# Tuning a minibinder against a zeta toxin domain-containing protein

The starting design is a 79-residue minibinder that sits edge to edge with a strand of its target, a zeta toxin domain-containing protein from Pseudomonadota.

Target sequence: MSSKPAGSKTAAKPPAKPAPAAQPRLRVLAGPNGSGKSTIQSELKPQWIGVFINADEIERALKDTGGELSLAKLGITARPEAVLRRLEQHIQNSKFAEKLGMHALLGQMTISKSLTLKVPSPFNSYLASVLADAIRRELLEEGKTFTFETVMSSRDKVDFMREARNRGYRVYLYFVATDDPEINLDRVRRRVMQGGHPVPADKVRKRYGESIGLMTEASEVAHRAYIFDNSGSRHKLLAEVQEQAGEVSLTLHTSRINTWFVNTALWRSFS

Starting design: MIHRIVLDLPPGKRFDGTFRAGDLSLTIRPRPDSPAPNPDYDVTLRDDDFVVPLRVRPGIRLEAVRDGDSESLTLSRLR

Predicted complex (target, then binder):
């Protein structure tokens, strides 16, 4: 049985003016390190995820291939020379890339006819993050449906969601947190023991507060947000936020509302 | 089977009572420490073991729904 509704069989309406293109979707999986964003990913139907942009996966791909990344597998379909030009423009215009010294990539990348990007070494998390950002912006330019994961500990991700919305995207947020940053730290430590990517403890604690602090604005920018708690052994849907025509509504799905959530501006705007 | 309670709590009106649809109930009590005519309310949604006690301000729509095994309470701004 296919997922939700490919069964939206709307007959074409009579055109009074040019028919709009099919509306692209942006899905953002967000929350502090160690909250369980990958667990929430399992709640999404594969057809909805489509292209998934993850900087850790980009880093791994670069390391495994010695500097090659298939942009076609990441959903990019524009002409290779235009794609390379726009990627370089995004990197050139990125204060994040400038701060990380990644303007050094300008003029050092090549692209094949099959949309394989070749980048210089070293293949590290900074390069992968800069490429992930540029690739997300290329996908926005191409009007492609895609999903990405972020801690969302800085405003630039909320700004990205807003830009997508201004470009006509339908925007979804899937946010997950826990009651205690020590839960997150413990889970990150376990993940590192299993070969996962290390994150310093002070960063985990700092990003916990920063990410939750941005949740309210991100939820209001999104057309629909799903808010989960993963404090226990199983995640649970706490709340759903819907914005439509300037009206924001909050739907509670559990009687056991976590302290981290009731301390947010989102909760306080209704209670 | 779907049970639904929809209640608007606009400013300038006083609400005090319990509204029911099947086992679903929504109890609205004005807080005595809030000034009339715009009191905050103690709101309790009850559906068997699903009990959500809230304090809400006026200007909110409440929608309580039971749909099969699922319960929810939606708070919307009236404007």
């Amino acid at each position: 049985m296919s997922s939700k509704p490919a069964g939206s069989k709307t007959a074409a309406k009579p055109p009074a003016k040019p028919a709009p293109a099919a509306q692209p979707r942006l899905r953002v999986l967000a929350g502090p390190n160690g909250s369980g964003k990958s667990t929430i990913q399992s709640e999404l139907k594969p057809q909805w995820i489509g292209v998934f942009i993850n900087a850790d996966e980009i880093e791994r791909a670069l390391k495994d291939t010695g500097g090659e990344l298939s942009l076609a597998k990441l959903g990019i379909t524009a002409r290779p020379e235009a794609v390379l030009r726009r990627l370089e423009q995004h990197i050139q215009n990125s204060k994040f890339a400038e701060k990380l010294g990644m303007h050094a990539l300008l003029g050092q990348m090549t692209i094949s006819k099959s949309l394989t990007l070749k980048v210089p070494s070293p293949f590290n998390s900074y390069l992968a993050s800069v490429l992930a950002d540029a690739i997300r912006r290329e996908l926005l330019e191409e009007g492609k449906t895609f999903t990405f994961e972020t801690v969302m500990s800085s405003r630039d991700k909320v700004d990205f969601m807003r830009e997508a919305r201004n470009r006509g995207y339908r925007v979804y947020l899937y946010f997950v947190a826990t009651d205690d940053p020590e839960i997150n730290l413990d889970r990150v430590r376990r993940r590192v023991m299993q070969g996962g990517h290390p994150v310093p403890a002070d960063k985990v604690r700092k990003r916990y507060g920063e990410s939750i602090g941005l949740m309210t604005e991100a939820s209001e920018v999104a057309h629909r947000a799903y808010i989960f708690d993963n404090s226990g052994s199983r995640h649970k849907l706490l709340a759903e936020v819907q914005e439509q025509a300037g009206e924001v509504s909050l739907t509670l799905h559990t009687s056991r509302i976590n302290t981290w959530f009731v301390n947010t501006a989102l909760w306080r705007s209704f209670s | 089977m779907i049970h639904r309670i929809v209640l608007d709590l606009p400013p300038g009106k006083r609400f005090d009572g319990t509204f029911r649809a099947g086992d679903l109930s929504l109890t609205i009590r004005p807080r005595p420490d809030s000034p009339a005519p715009n009191p905050d309310y103690d709101v309790t949604l009850r559906d068997d073991d699903f009990v959500v006690p809230l304090r809400v301000r006026p200007g909110i729509r409440l929608e309580a729904v039971r749909d099969g095994d699922s319960e929810s309470l939606t708070l919307s701004r009236l404007r």

The binder's seventh strand pairs with the target through backbone hydrogen bonds, Leu73 to target Leu252 and Leu75 to target Leu250. Its Thr74, Ser76 and Arg77 side chains meet target Thr251, Ser249 and Ser269, respectively. On the binder's fifth strand, Phe50 rests against target Thr254 and Ser255, and Leu54 against target Trp267. Throughout, residues numbered up to 79 are the binder's, and higher numbers are the target's.

Every structure and every effect on binding described here is computed, not measured. Each round mutates the running best, initially the starting design, and is judged against it.

Round 1. Q: Can you help me understand how E71V affects recognition of the target? A: Predicted recognition improves greatly. Position 71, on the seventh strand, only grazes target Leu252 and His253 as either glutamate or valine. The changes appear elsewhere: Ser76 gains a hydrogen bond to target Ser249 and contact with Glu247, and the Arg55 backbone bonds to target Ser271. Valine favors strand geometry, so it may steady the pairing edge. E71V is carried forward.

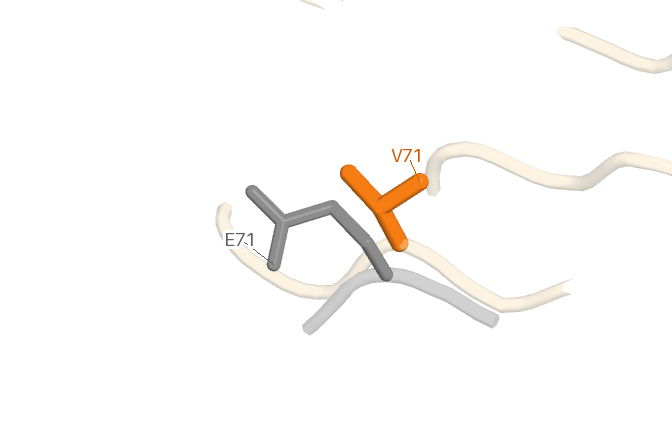
E71V, with the old side chain gray and the new one orange; target residues are blue in close-ups, but none is near enough to appear here. Throughout, dashed lines are the polar contacts of just the one model drawn; the text counts only contacts that most of the models share.

Round 2. Q: Does the V6I variant represent an improvement in binding? A: No, predicted binding is about the same. Position 6 lies on the first strand and makes no lasting contact with the target before or after. The extra methyl group seems tolerated, and the running best stands.

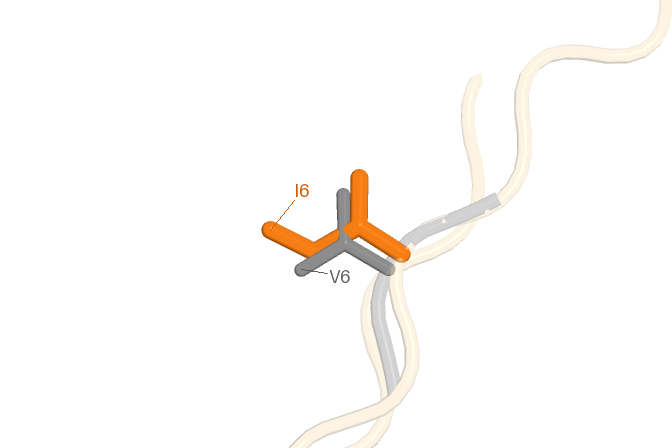
V6I, with no target residue near enough to draw.

Round 3. Q: Is binding preserved, improved or reduced following V51N, V56S and R77L? A: Reduced, the prediction says. In the running best, Arg77 forms a salt bridge with target Glu220, a backbone pairing with Val248 and a hydrogen bond to Ser269. Leucine keeps only the contact with Phe270. On the fifth strand, the polar replacements at 51 and 56 give up faint contacts with target Ser255, Phe270 and Ser271. Losing arginine is a plausible cause, but the three mutations are not tested separately. None is kept.

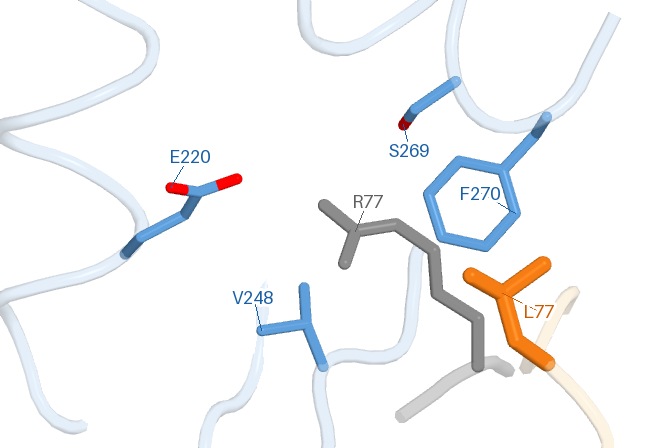
R77L beside target Glu220, Val248, Ser269 and Phe270.

Round 4. Q: Does the T74H variant bind more tightly than the running best? A: No, predicted binding is far weaker. Thr74, in the pairing strand, lies against target Thr251 and hydrogen bonds to it. With histidine, the binder cannot be placed reliably on the target. A small, strand-favoring side chain with a hydroxyl probably suits this spot better than a bulky ring. Thr74 stays.

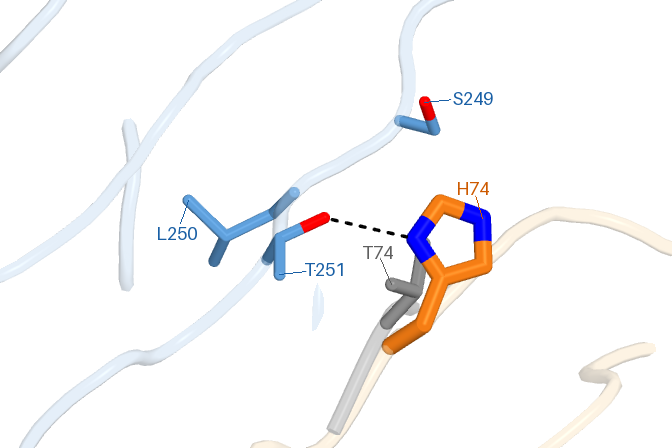
T74H beside target Ser249, Leu250 and Thr251.

Round 5. Q: Would D49A, R77I and R79E together be expected to raise or lower binding? A: Lower it, most likely by a lot. Asp49 is a loop residue with no stable hold on the target, whereas Arg77 and Arg79 form salt bridges with target Glu220 and Glu243. Arg79, at the binder's tip, also pairs its backbone with target Gly246. The variant has no trustworthy bound arrangement. Removing two positive charges and adding a negative one near these glutamates could explain that, though no single mutation can be blamed. All are dropped.

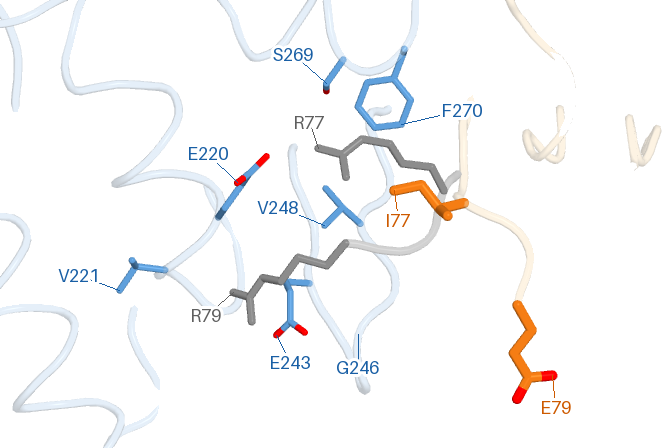
R77I and R79E laid onto the earlier design's pose, with target residues including Glu220, Glu243, Val248 and Phe270.

Round 6. Q: How do V52Y, R77T and L78H alter the interaction with the target? A: The modelled interaction is greatly diminished. Beforehand, Val52 touches target Ser255, Leu78 skims Gly246 and Glu247, and Arg77 holds its salt bridge. Afterward, the binder's position is too uncertain to read contacts from. This set again removes Arg77, which suggests that it matters, although either new ring could also contribute. The running best is unchanged.

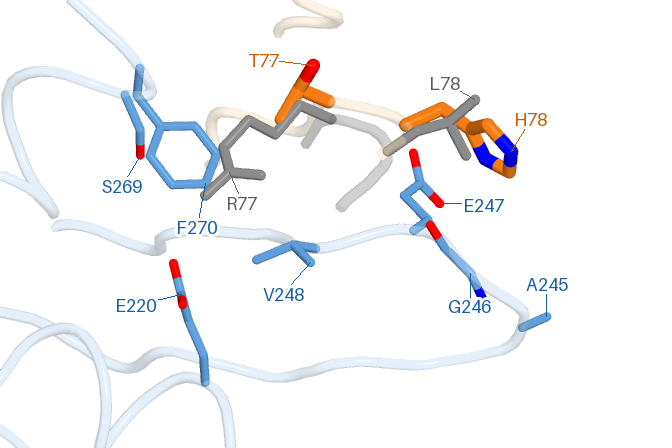
R77T and L78H with target residues including Glu220, Gly246, Glu247 and Phe270.

Round 7. Q: What does R79I do to how well the binder recognises the target? A: Recognition is predicted to suffer. Isoleucine lies against target Glu247, but arginine's salt bridge to Glu243, backbone pairing with Gly246 and contact with Val248 are gone. Hydrogen bonds from Arg55 and Arg57 to the target also disappear. A positive charge seems to help fasten the binder's tip to this acidic patch, so Arg79 remains.

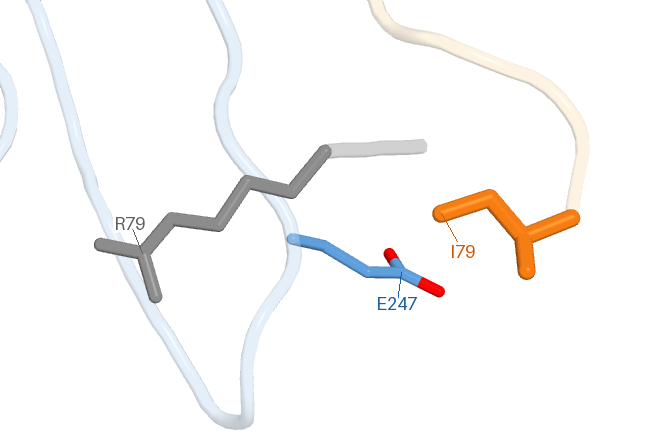
R79I beside target Glu247, with the old binder laid onto the new pose.

Round 8. Q: Is the L54I variant an improvement in binding? A: Yes, a predicted improvement. Both side chains rest on target Trp267, a large hydrophobic partner in a helix, and the only other change is that Leu75 loses contact with target Leu252. The contacts therefore do not explain the gain. Isoleucine branches next to the backbone and may better support the fifth strand. L54I joins the running best.

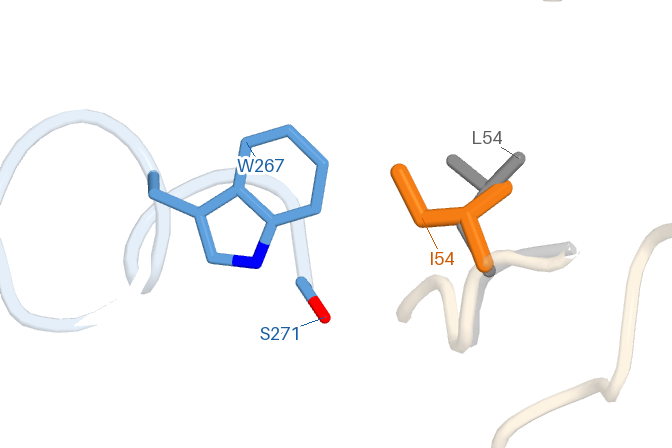
L54I beside target Trp267 and Ser271.

Round 9. Q: Following F50H, is binding preserved, improved or reduced? A: Computed binding is reduced. Phe50 covers target Thr254 and Ser255 in a loop, while histidine only brushes Ser255. Arg57 and Thr74 gain packing against target Phe270 and Thr251, respectively, without making up the difference. The larger, less polar phenyl ring probably fits this surface better, and Phe50 is retained.

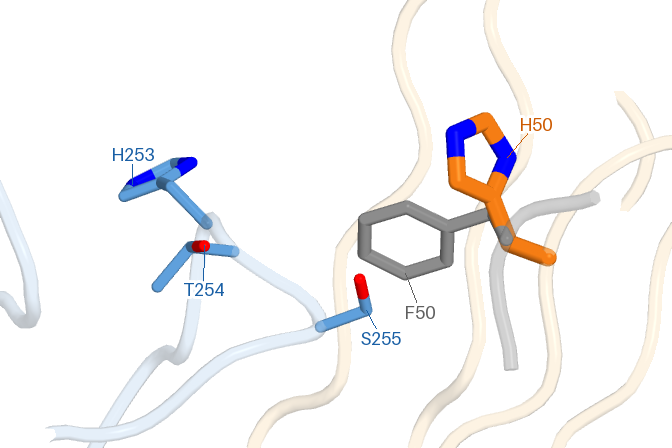
F50H beside target His253, Thr254 and Ser255.

Round 10. Q: Does the S76T variant hold the target more tightly than the running best? A: No, binding is predicted to be much weaker. Threonine still touches target Glu247 and Ser249 but loses serine's hydrogen bond to Ser249. Among other shifts, Phe50 comes away from target Thr254. The added methyl group may turn the hydroxyl from its partner, which would make even this conservative mutation costly. Ser76 stays.

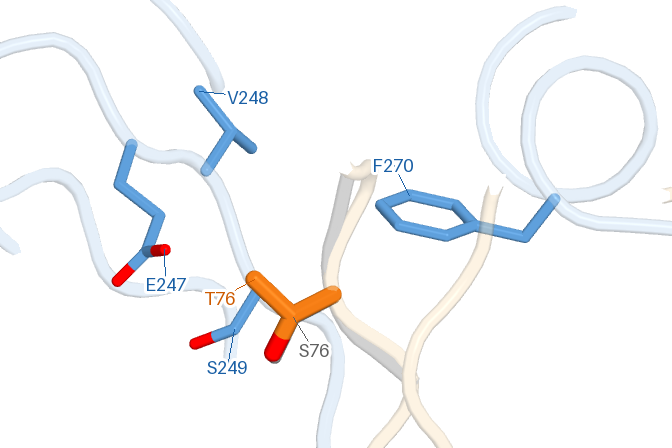
S76T beside target Glu247, Val248, Ser249 and Phe270.

Round 11. Q: Relative to the running best, would F50H, V51R and V56N raise or lower binding? A: They are expected to lower it sharply. His50 again barely reaches target Ser255, and positions 51 and 56 lose their light contacts. Their neighbors let go too: Val52 leaves target Ser255, Ile54 leaves Trp267, and Arg55 trades its backbone bond to Ser271 for simple contact. The drop exceeds that of F50H alone, suggesting that replacing one or both valines further unsettles the fifth strand. The set is discarded.

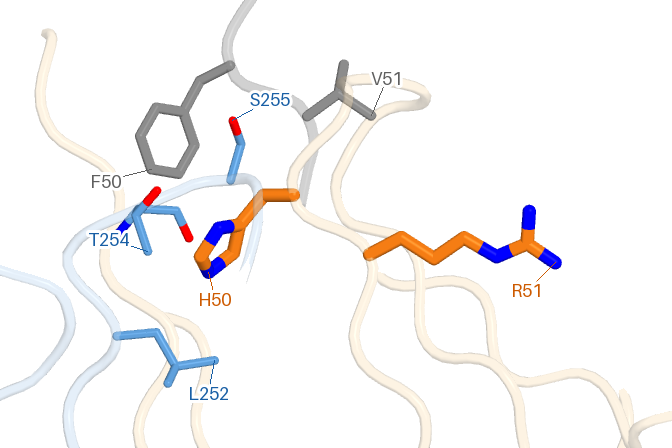
F50H and V51R beside target Leu252, Thr254 and Ser255, with the old binder laid onto the new pose.

Round 12. Q: How does L73T alter the interaction between binder and target? A: The predicted interaction is much diminished. The backbone hydrogen bond to target Leu252 survives, but the Ser76 and Arg55 contacts gained in round 1 vanish. A new salt bridge from Arg79 to target Glu247 does not compensate. Leucine's hydrophobic bulk may act indirectly, holding the strand in position within the binder. Leu73 is retained.

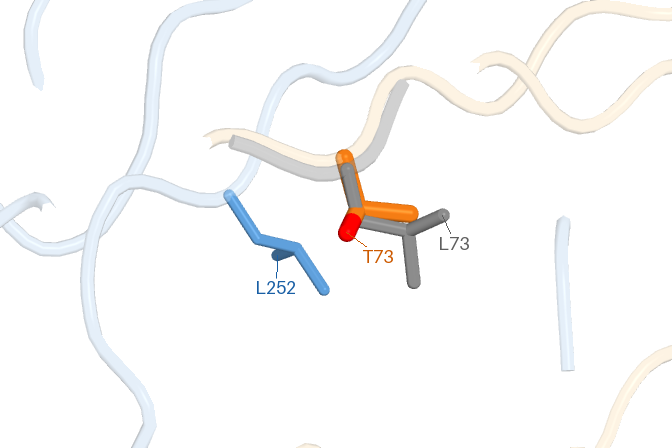
L73T beside target Leu252, with the old binder laid onto the new pose.

Round 13. Q: Could you explain the effect of V52L on recognition of the target? A: Modelled recognition improves. Valine reaches only target Ser255, whereas the longer leucine also meets Leu252 and Ile257. Elsewhere, Arg57 gains contact with target Phe270, and Arg79 loses a hydrogen bond to the backbone of Glu220. Fuller coverage of the two hydrophobic target side chains is the likely benefit. V52L is carried forward.

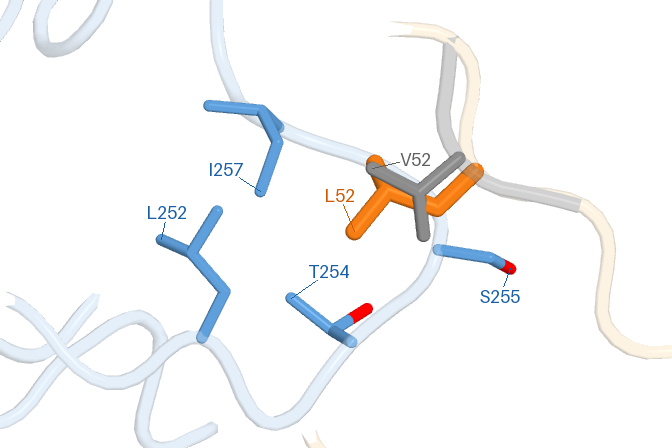
V52L beside target Leu252, Thr254, Ser255 and Ile257.

Round 14. Q: Does L7R represent an improvement in binding? A: No, binding is predicted to be neither better nor worse. Neither leucine nor arginine engages the target from this first-strand position, which probably explains why so large a chemical change matters so little. The running best stays as it is.

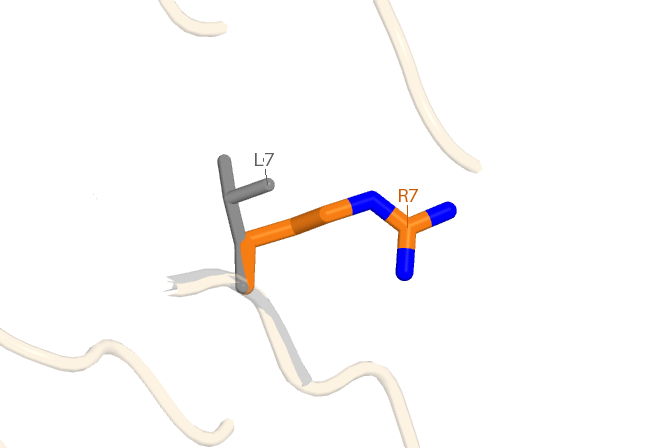
L7R, with no target residue close enough to show.

Round 15. Q: Is binding preserved, improved or reduced after P37D? A: Roughly preserved, according to the prediction. This binder loop position has no persistent target contact with either rigid proline or charged aspartate. The mutation is not adopted.

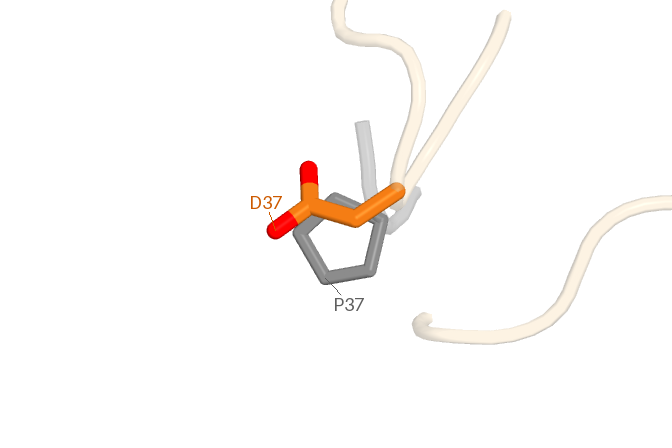
P37D, with no target residue within drawing range.

Round 16. Q: Does the variant with L7R, D48G and L78R bind more tightly than the running best? A: Yes, it is predicted to bind more tightly. Position 7 and loop position 48 still make no stable target contact, and Arg78 only skims target Gly246 and Glu247, as leucine does. The contacts offer no clear explanation. All three mutations make the binder more positive, which might suit the site's glutamates. L7R alone changes little, but the credit within this set cannot be assigned. All three are kept.

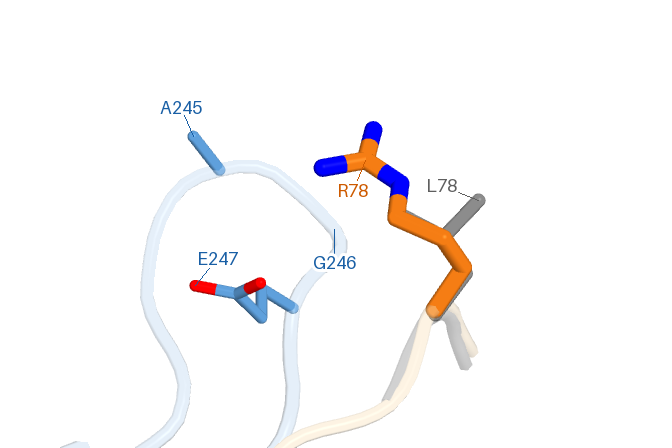
L78R beside target Ala245, Gly246 and Glu247.

The overall best is the round 16 design, carrying L7R, D48G, V52L, L54I, E71V and L78R. Its predicted binding is far better than the starting design's, and its interface is modelled with confidence.

Final design: MIHRIVRDLPPGKRFDGTFRAGDLSLTIRPRPDSPAPNPDYDVTLRDGDFVLPIRVRPGIRLEAVRDGDSVSLTLSRRR

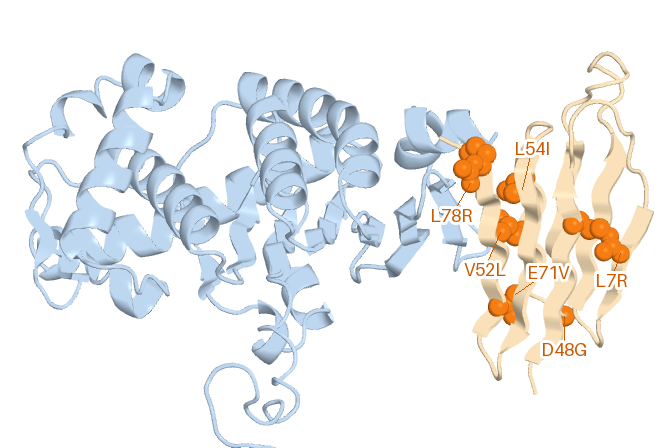
The final complex, with the target pale blue, the binder pale orange and side chains that differ from the start as orange spheres.

What does this target want from a binder? The predictions favor an edge strand whose backbone at positions 73, 75, 77 and 79 pairs with target Leu252, Leu250, Val248 and Gly246. Along it they favor valine at 71, leucine at 73, and small hydroxyl side chains, threonine at 74 and serine at 76, bonding to target Thr251 and Ser249. Arginines at 77 and 79 meet target Glu220 and Glu243, though the case for Arg77 rests on combined mutations.

They also favor a hydrophobic row on the fifth strand: Phe50 against target Thr254 and Ser255, Leu52 reaching Leu252 and Ile257, and Ile54 on Trp267. They argue against added bulk at 74 or 76, polar replacements at 50 or 73, and loss of the salt-bridging arginines. The single mutations at 6, 7 and 37, away from the interface, make little predicted difference.